# Nanobody replacements against an Enterococcus YokE-like PH domain-containing protein

Target, a YokE-like PH domain-containing protein from Enterococcus: MGFILQHEELKNYLKERNLLFGSDKIVYAQLPAENYAWLSITTKSIVILQVDMFGRLVKEGELVLNAEQTAFRFMENTFASYNFIAKENEKNEEFFIFKISKRILGNKQHKRDLEDLKQLYIKK

Starting nanobody, numbered sequentially along its chain: QVQLVESGGGLVQPRGSLRLSCAASGFLFGLARMSWYRQAPGKEREMVSTISPSGSSTNYSDSVKGRFTISRDNAKNTVYLHMNSLKPEDTAVYYCNALGLSSNPWGQGTQVTVSS

The predicted pose of the binder on its target:
Amino acid sequence: MGFILQHEELKNYLKERNLLFGSDKIVYAQLPAENYAWLSITTKSIVILQVDMFGRLVKEGELVLNAEQTAFRFMENTFASYNFIAKENEKNEEFFIFKISKRILGNKQHKRDLEDLKQLYIKK
Amino acid sequence: QVQLVESGGGLVQPRGSLRLSCAASGFLFGLARMSWYRQAPGKEREMVSTISPSGSSTNYSDSVKGRFTISRDNAKNTVYLHMNSLKPEDTAVYYCNALGLSSNPWGQGTQVTVSS
């Protein structure tokens, strides 16, 4: 199993924590200061699951952002990645940038979920 | 494992000052809205101040506005509460906490006692 968790494992953990909502799209992201996380994204929330240097979940430190009060935007960063930008609601005073590779070796479901997310948040 | 460790409390005279610190670990501190709470004997725990993840937005309860200042240092995973013009009514155990943290533990707190 190396450093890449599978969606089944991630969903089982989310369910254990009562953070799985059925429509979750799960993608791997790079955060500032060389932090890495799995993001489980629904229309209501973003659950941030930090991973350690070995790719294992940092248990019980999950952060939940309210997606209903957060504006999201995908922007192509490079040929191989997107920036997923989360801004606090109407004030735009706070934003986070998640760098998301278009594909993750060893986890093909990442790409499928990412494409679904693009359709959900780019449509307007 | 989430840990929040408060420090910097003590005994101080009225109109004195103190700086509280909260060292955090076990979660992505730079993405969390941080708050200070306090609990006086026989009273419920109440919010004192909040600060946004970047530090750009702060909020204060009416009882401390103008006297207390919240700040954070994301490189040190630490949130601070600078308390000025202290009053006997500020006597309490002070706690920090993170909004959006799924486990939501409390630390031991740090005692602030303002002599009358």

Every structure here is modelled, and every effect on binding comes from a calculation rather than an experiment.

## L28→D

What happens when the binder's L28, a CDR1 leucine resting against target N35 and Q50, becomes aspartate?

Predicted binding is far weaker, and the starting design remains the incumbent. The mutant cannot be placed reliably on the target, so no contacts explain the loss. A charge may be costly to bury here.

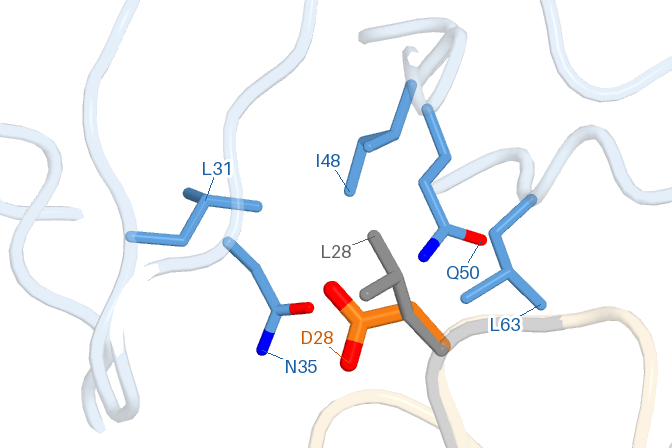
L28→D laid onto the earlier pose, with the old side chain gray, the new one orange and target residues, including N35 and Q50, blue. These views use one predicted model apiece and draw its polar contacts as dashes; the text follows the consensus of the predictions, so the two can differ.

## P53→I

In CDR2, P53 lies against target E94 and F96. How does isoleucine compare?

Computed binding is essentially unchanged, and the incumbent stays. I53 keeps both contacts and adds a backbone hydrogen bond to E94, while binder R33 and S54 settle against target E88 and E94, respectively. These additions bring no evident benefit.

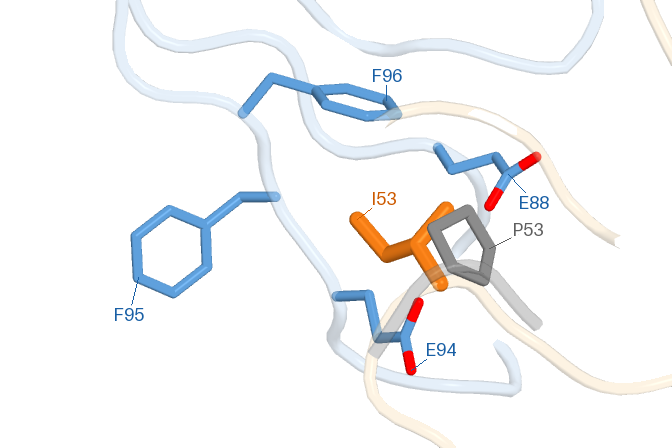
P53→I beside target E94 and F96.

## F27→T, L31→M and P53→K

Binder F27 touches target G61, binder L31 touches I48 and F96, and P53 meets E94 and F96. What if they become threonine, methionine and lysine together?

The mutant ranks lower and is dropped. T27 touches target N35 and hydrogen-bonds to Q50, M31 meets F96 and F98, and K53 adds a salt bridge to E94 and a hydrogen bond to the F95 backbone. Binder L28 loses touch with N35. The new polar bonds may not repay the lost packing, but no single replacement can be blamed.

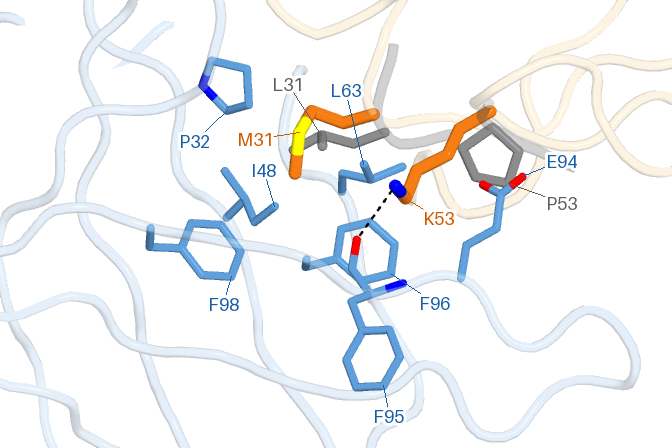
L31→M and P53→K near target E94, F96 and F98.

## L28→N

Can uncharged asparagine stand in for L28 against target N35 and Q50?

Predicted affinity falls, so leucine stays. N28 touches target L31 and Q50 and bonds to Q50 through its backbone. Its side-chain amide finds no partner on the target, so it may shed water without compensation.

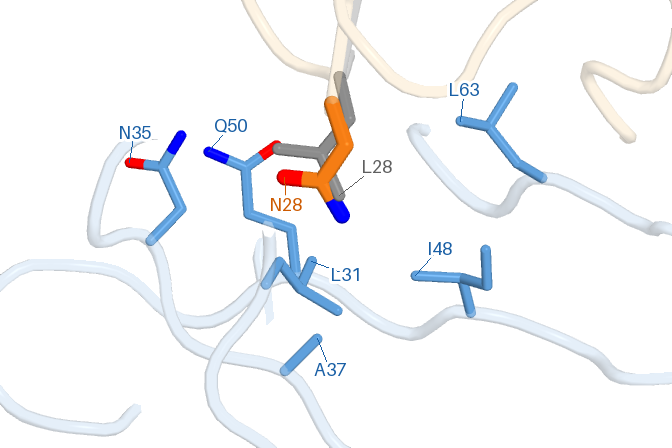
L28→N among target L31, N35 and Q50.

## G100→S

G100 in CDR3 makes a backbone-to-backbone hydrogen bond with target V64. What does serine do here?

Computed binding drops sharply, and glycine is retained. No dependable binding arrangement emerges. The close approach of the two backbones plausibly leaves no room for a side chain.

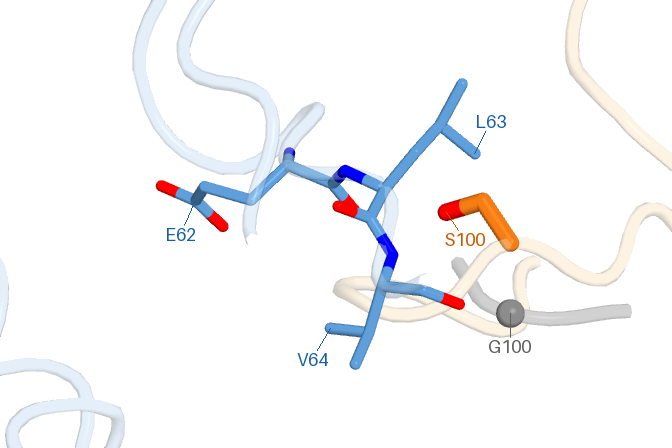
G100→S laid onto the earlier pose beside target E62, L63 and V64.

## R33→I

What follows when isoleucine replaces R33, the CDR1 arginine that forms a salt bridge with target E88?

The replacement is expected to reduce affinity greatly and is discarded. The mutant's placement is uncertain, but isoleucine cannot pair with a carboxylate, which suggests that the salt bridge is an anchor.

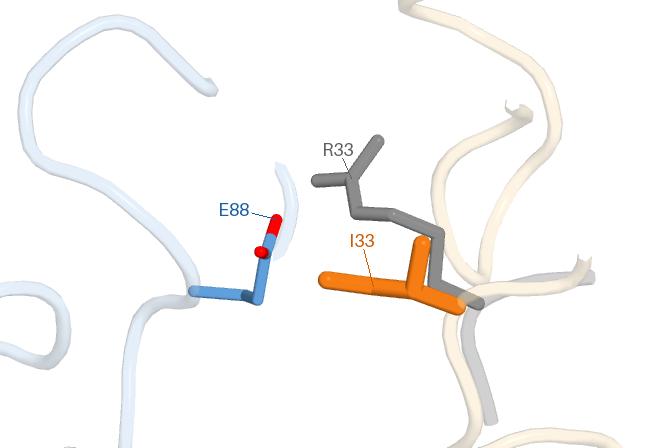
R33→I with target E88.

## S54→G

S54 in CDR2 hydrogen-bonds to target E94 through both backbone and side chain. How does glycine fare?

Predicted binding is stronger, and this mutant becomes the incumbent. G54 keeps the backbone bond, and the backbones of binder G55 and S56 now bond to E94 too. Binder P53 trades its contact with E94 for one with E88. Glycine's flexibility probably lets the loop curl around the carboxylate.

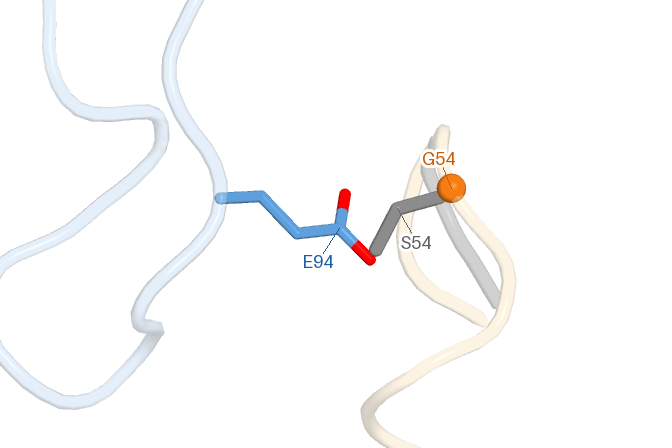
S54→G beside target E94.

## S52→D

What if S52, another CDR2 hydrogen-bond partner of target E94, becomes aspartate?

Predicted affinity falls steeply, so serine stays. D52 bonds to target N92 but puts a negative charge close to E94, and binder P53 and S56 each lose a contact. Repulsion is the likely cause.

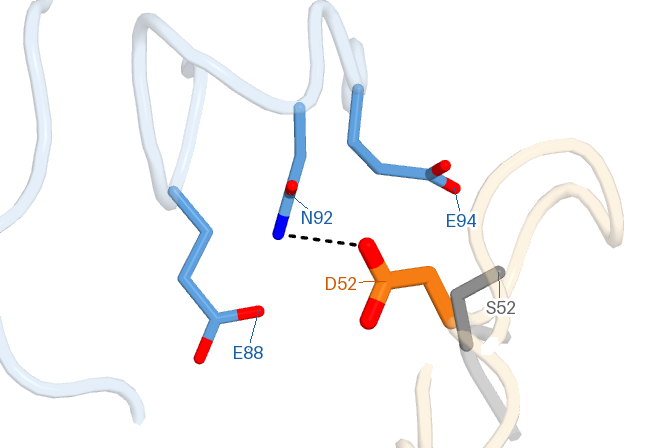
S52→D near target N92 and E94.

## L31→Y

In the incumbent, binder L31 in CDR1 leans on target L31 and F96. Does tyrosine make a difference?

The mutant ranks about level and is not adopted. Y31 also reaches target I48 and F98, so this hydrophobic patch seems to accommodate a ring without rewarding it.

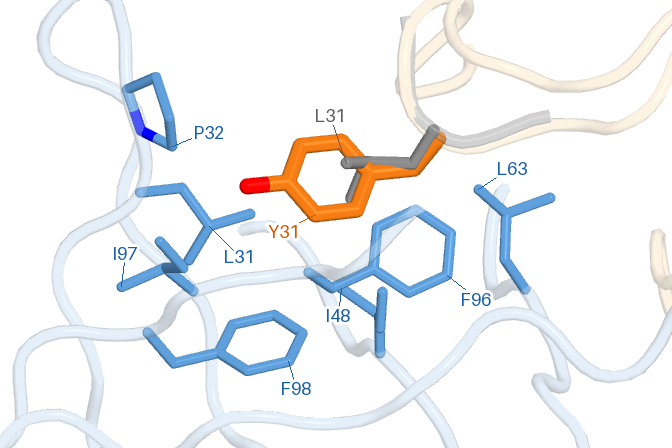
Binder L31→Y among target L31, I48, F96 and F98.

## L31→Y, P53→I and S102→H

Binder L31 touches target L31 and F96, P53 touches E88 and F96, and S102 in CDR3 bonds to E62 through backbone and side chain. What do tyrosine, isoleucine and histidine do together at these positions?

Computed binding goes up, and all three enter the incumbent. Y31 spreads over target L31, P32, I48, F96 and F98 and hydrogen-bonds to the I97 backbone. I53 adds a backbone bond to target E94. H102 keeps the backbone pairing with target E62, touches L19 and bonds to the R17 backbone.

The first two replacements make little difference singly, and S102→H is not tested alone, so the gain could come from histidine or from the combination.

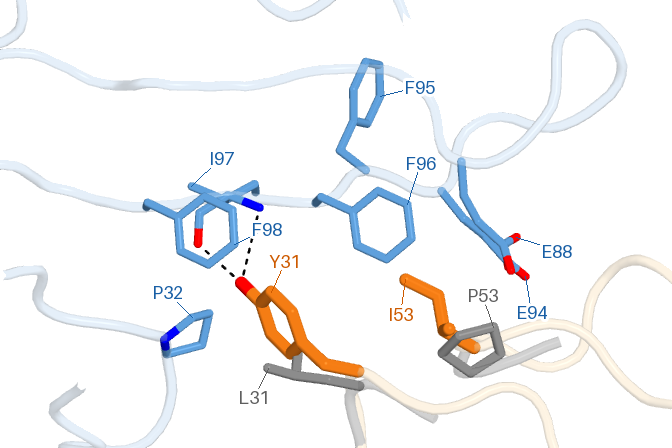
L31→Y and P53→I with target P32, E94, F96 and I97.

## S52→K

How does positively charged lysine serve in place of S52, which hydrogen-bonds to target E94?

Predicted binding is weaker, and the incumbent holds. K52 lies against E94 but forms its salt bridge with target E90, while binder G55 and S56 lose their backbone bonds to E94. The long side chain probably disturbs the loop's grip.

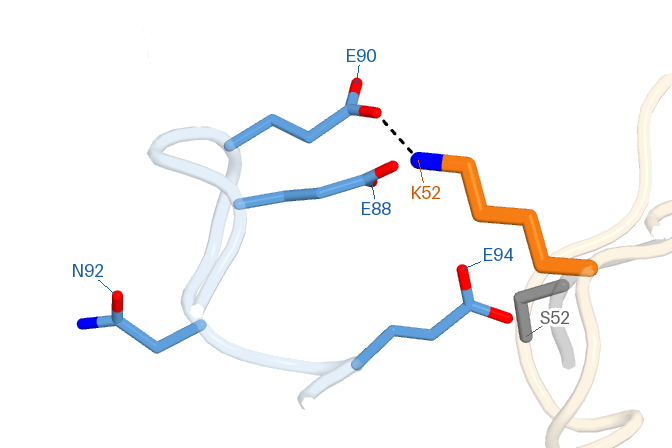
S52→K near target E90 and E94.

## R33→P, I53→L and G55→P

Binder R33 forms a salt bridge with target E88, I53 touches E88 and F96, and the I53 and G55 backbones bond to E94. What comes of proline at 33 and 55 with leucine at 53?

This mutant ranks far lower and is set aside. P33 has no lasting contact with the target, L53 keeps only F96, and P55 touches target E93 instead of bonding to E94. Binder Y31 and S56 also lose hydrogen bonds. The missing salt bridge and proline's lack of a backbone NH could both contribute, though their effects cannot be separated.

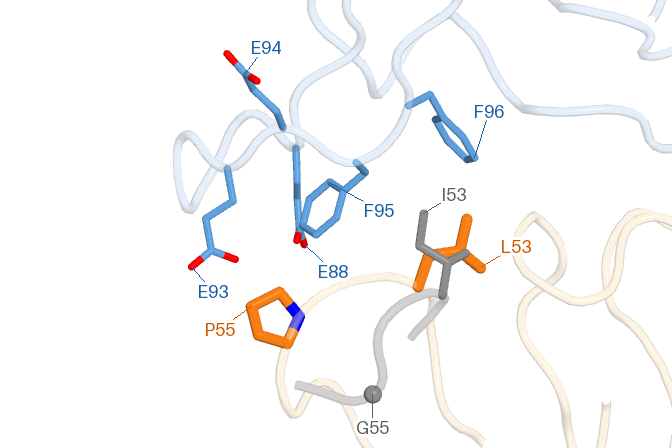
I53→L and G55→P near target E93, E94 and F96.

## H102→D

Binder H102 sits against target L19 and E62 and bonds to the backbones of R17 and E62. How does aspartate suit this site?

Computed binding goes down markedly, so histidine remains. D102 gains a salt bridge with R17 but brings its charge close to E62. That repulsion appears to outweigh the new pairing.

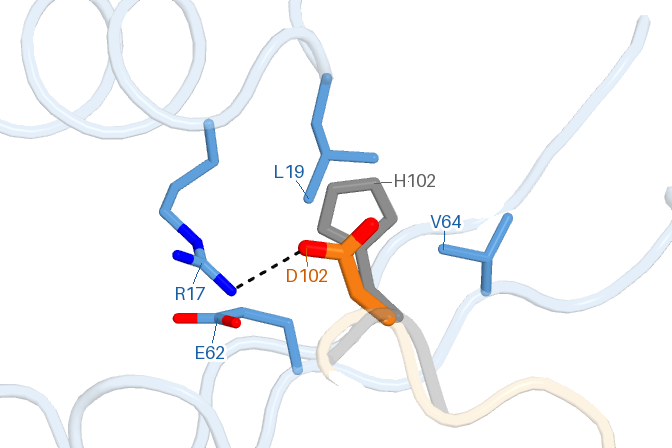
H102→D among target R17, L19 and E62.

## L101→T

What is the effect of threonine at L101, where CDR3 rests on target G61 and L63?

It is expected to reduce affinity and is not kept. T101 touches only L63, and binder S103 loses its hydrogen bond to the target E60 backbone. Leucine's longer nonpolar side chain may help seat the loop.

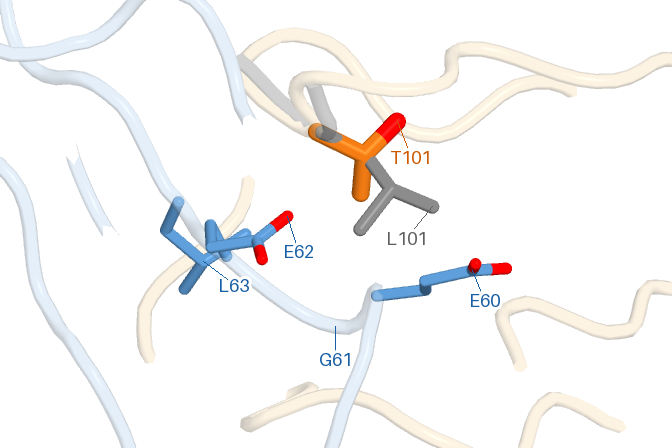
L101→T beside target E60, G61 and L63.

## G54→Y

Binder G54 bonds to target E94 through its backbone. What does a tyrosine ring change?

Predicted affinity falls, and glycine stays. Y54 keeps the bond and lies against E94, but binder I53 loses contact with target E88. Since glycine also outranks serine, this turn probably works best without a side chain.

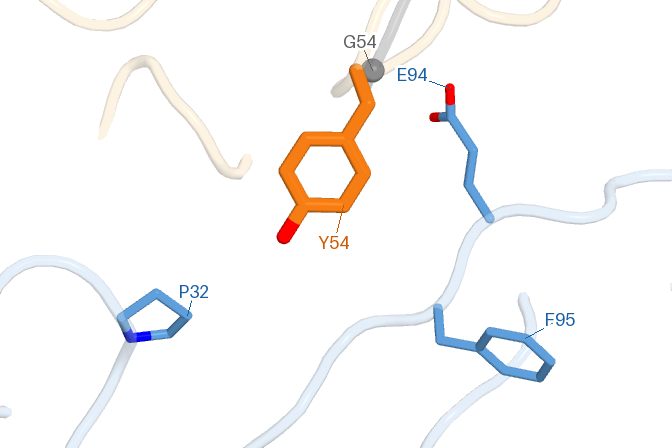
G54→Y near target E94 and F95.

## L28→T

Binder L28 now touches target L31, N35 and Q50. What happens with threonine?

Predicted affinity rises, making this mutant the incumbent. T28 hydrogen-bonds to Q50 through both backbone and side chain. Binder A32 gains contact with target L63, while binder L101 loses G61. Threonine's short, neutral side chain seems to place a polar group where Q50 can satisfy it, although aspartate and asparagine are tested in an earlier design.

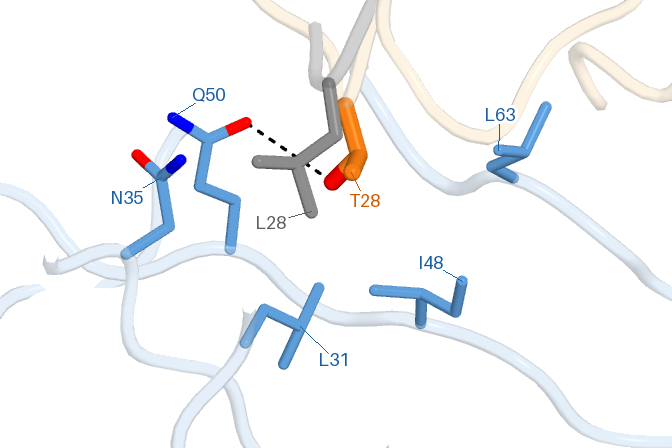
L28→T near target N35, Q50 and L63.

## The resulting design

The best design carries L28→T, L31→Y, P53→I, S54→G and S102→H, and its predicted binding is far stronger than that of the starting nanobody, with a confidently modelled interface.

Final sequence: QVQLVESGGGLVQPRGSLRLSCAASGFTFGYARMSWYRQAPGKEREMVSTISIGGSSTNYSDSVKGRFTISRDNAKNTVYLHMNSLKPEDTAVYYCNALGLHSNPWGQGTQVTVSS

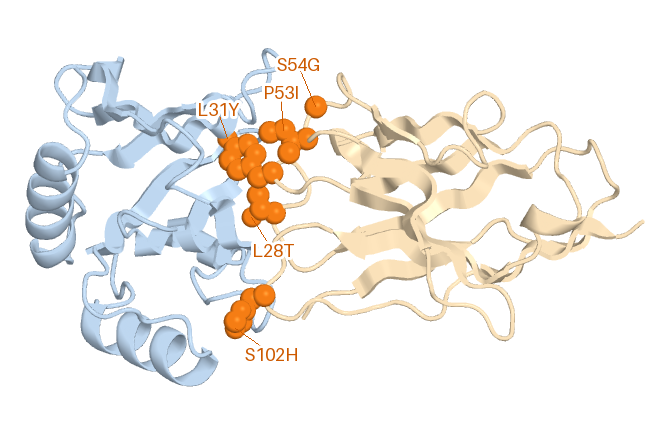
The whole final complex, with the target pale blue, the binder pale orange and the replaced side chains as orange spheres.

## What does this target want from a binder?

In CDR1, the predictions favor threonine at 28 to bond with target Q50 and arginine at 33 to pair with E88. Position 31 takes leucine or tyrosine against the hydrophobic patch around target F96.

In CDR2, they favor a loop that surrounds target E94 with hydrogen bonds, using small S52 and S56 and flexible G54 and G55, with a nonpolar residue at 53 against F96.

In CDR3, they favor backbone pairing with target E62 and V64, with glycine at 100, leucine at 101 against target L63, and histidine at 102 in the company of binder Y31 and I53.

They disfavor aspartate at 28, 52 or 102, side chains at 54 or 100, and the loss of R33. A new salt bridge is also a poor trade when it brings like charges together or costs the backbone bonds around target E94.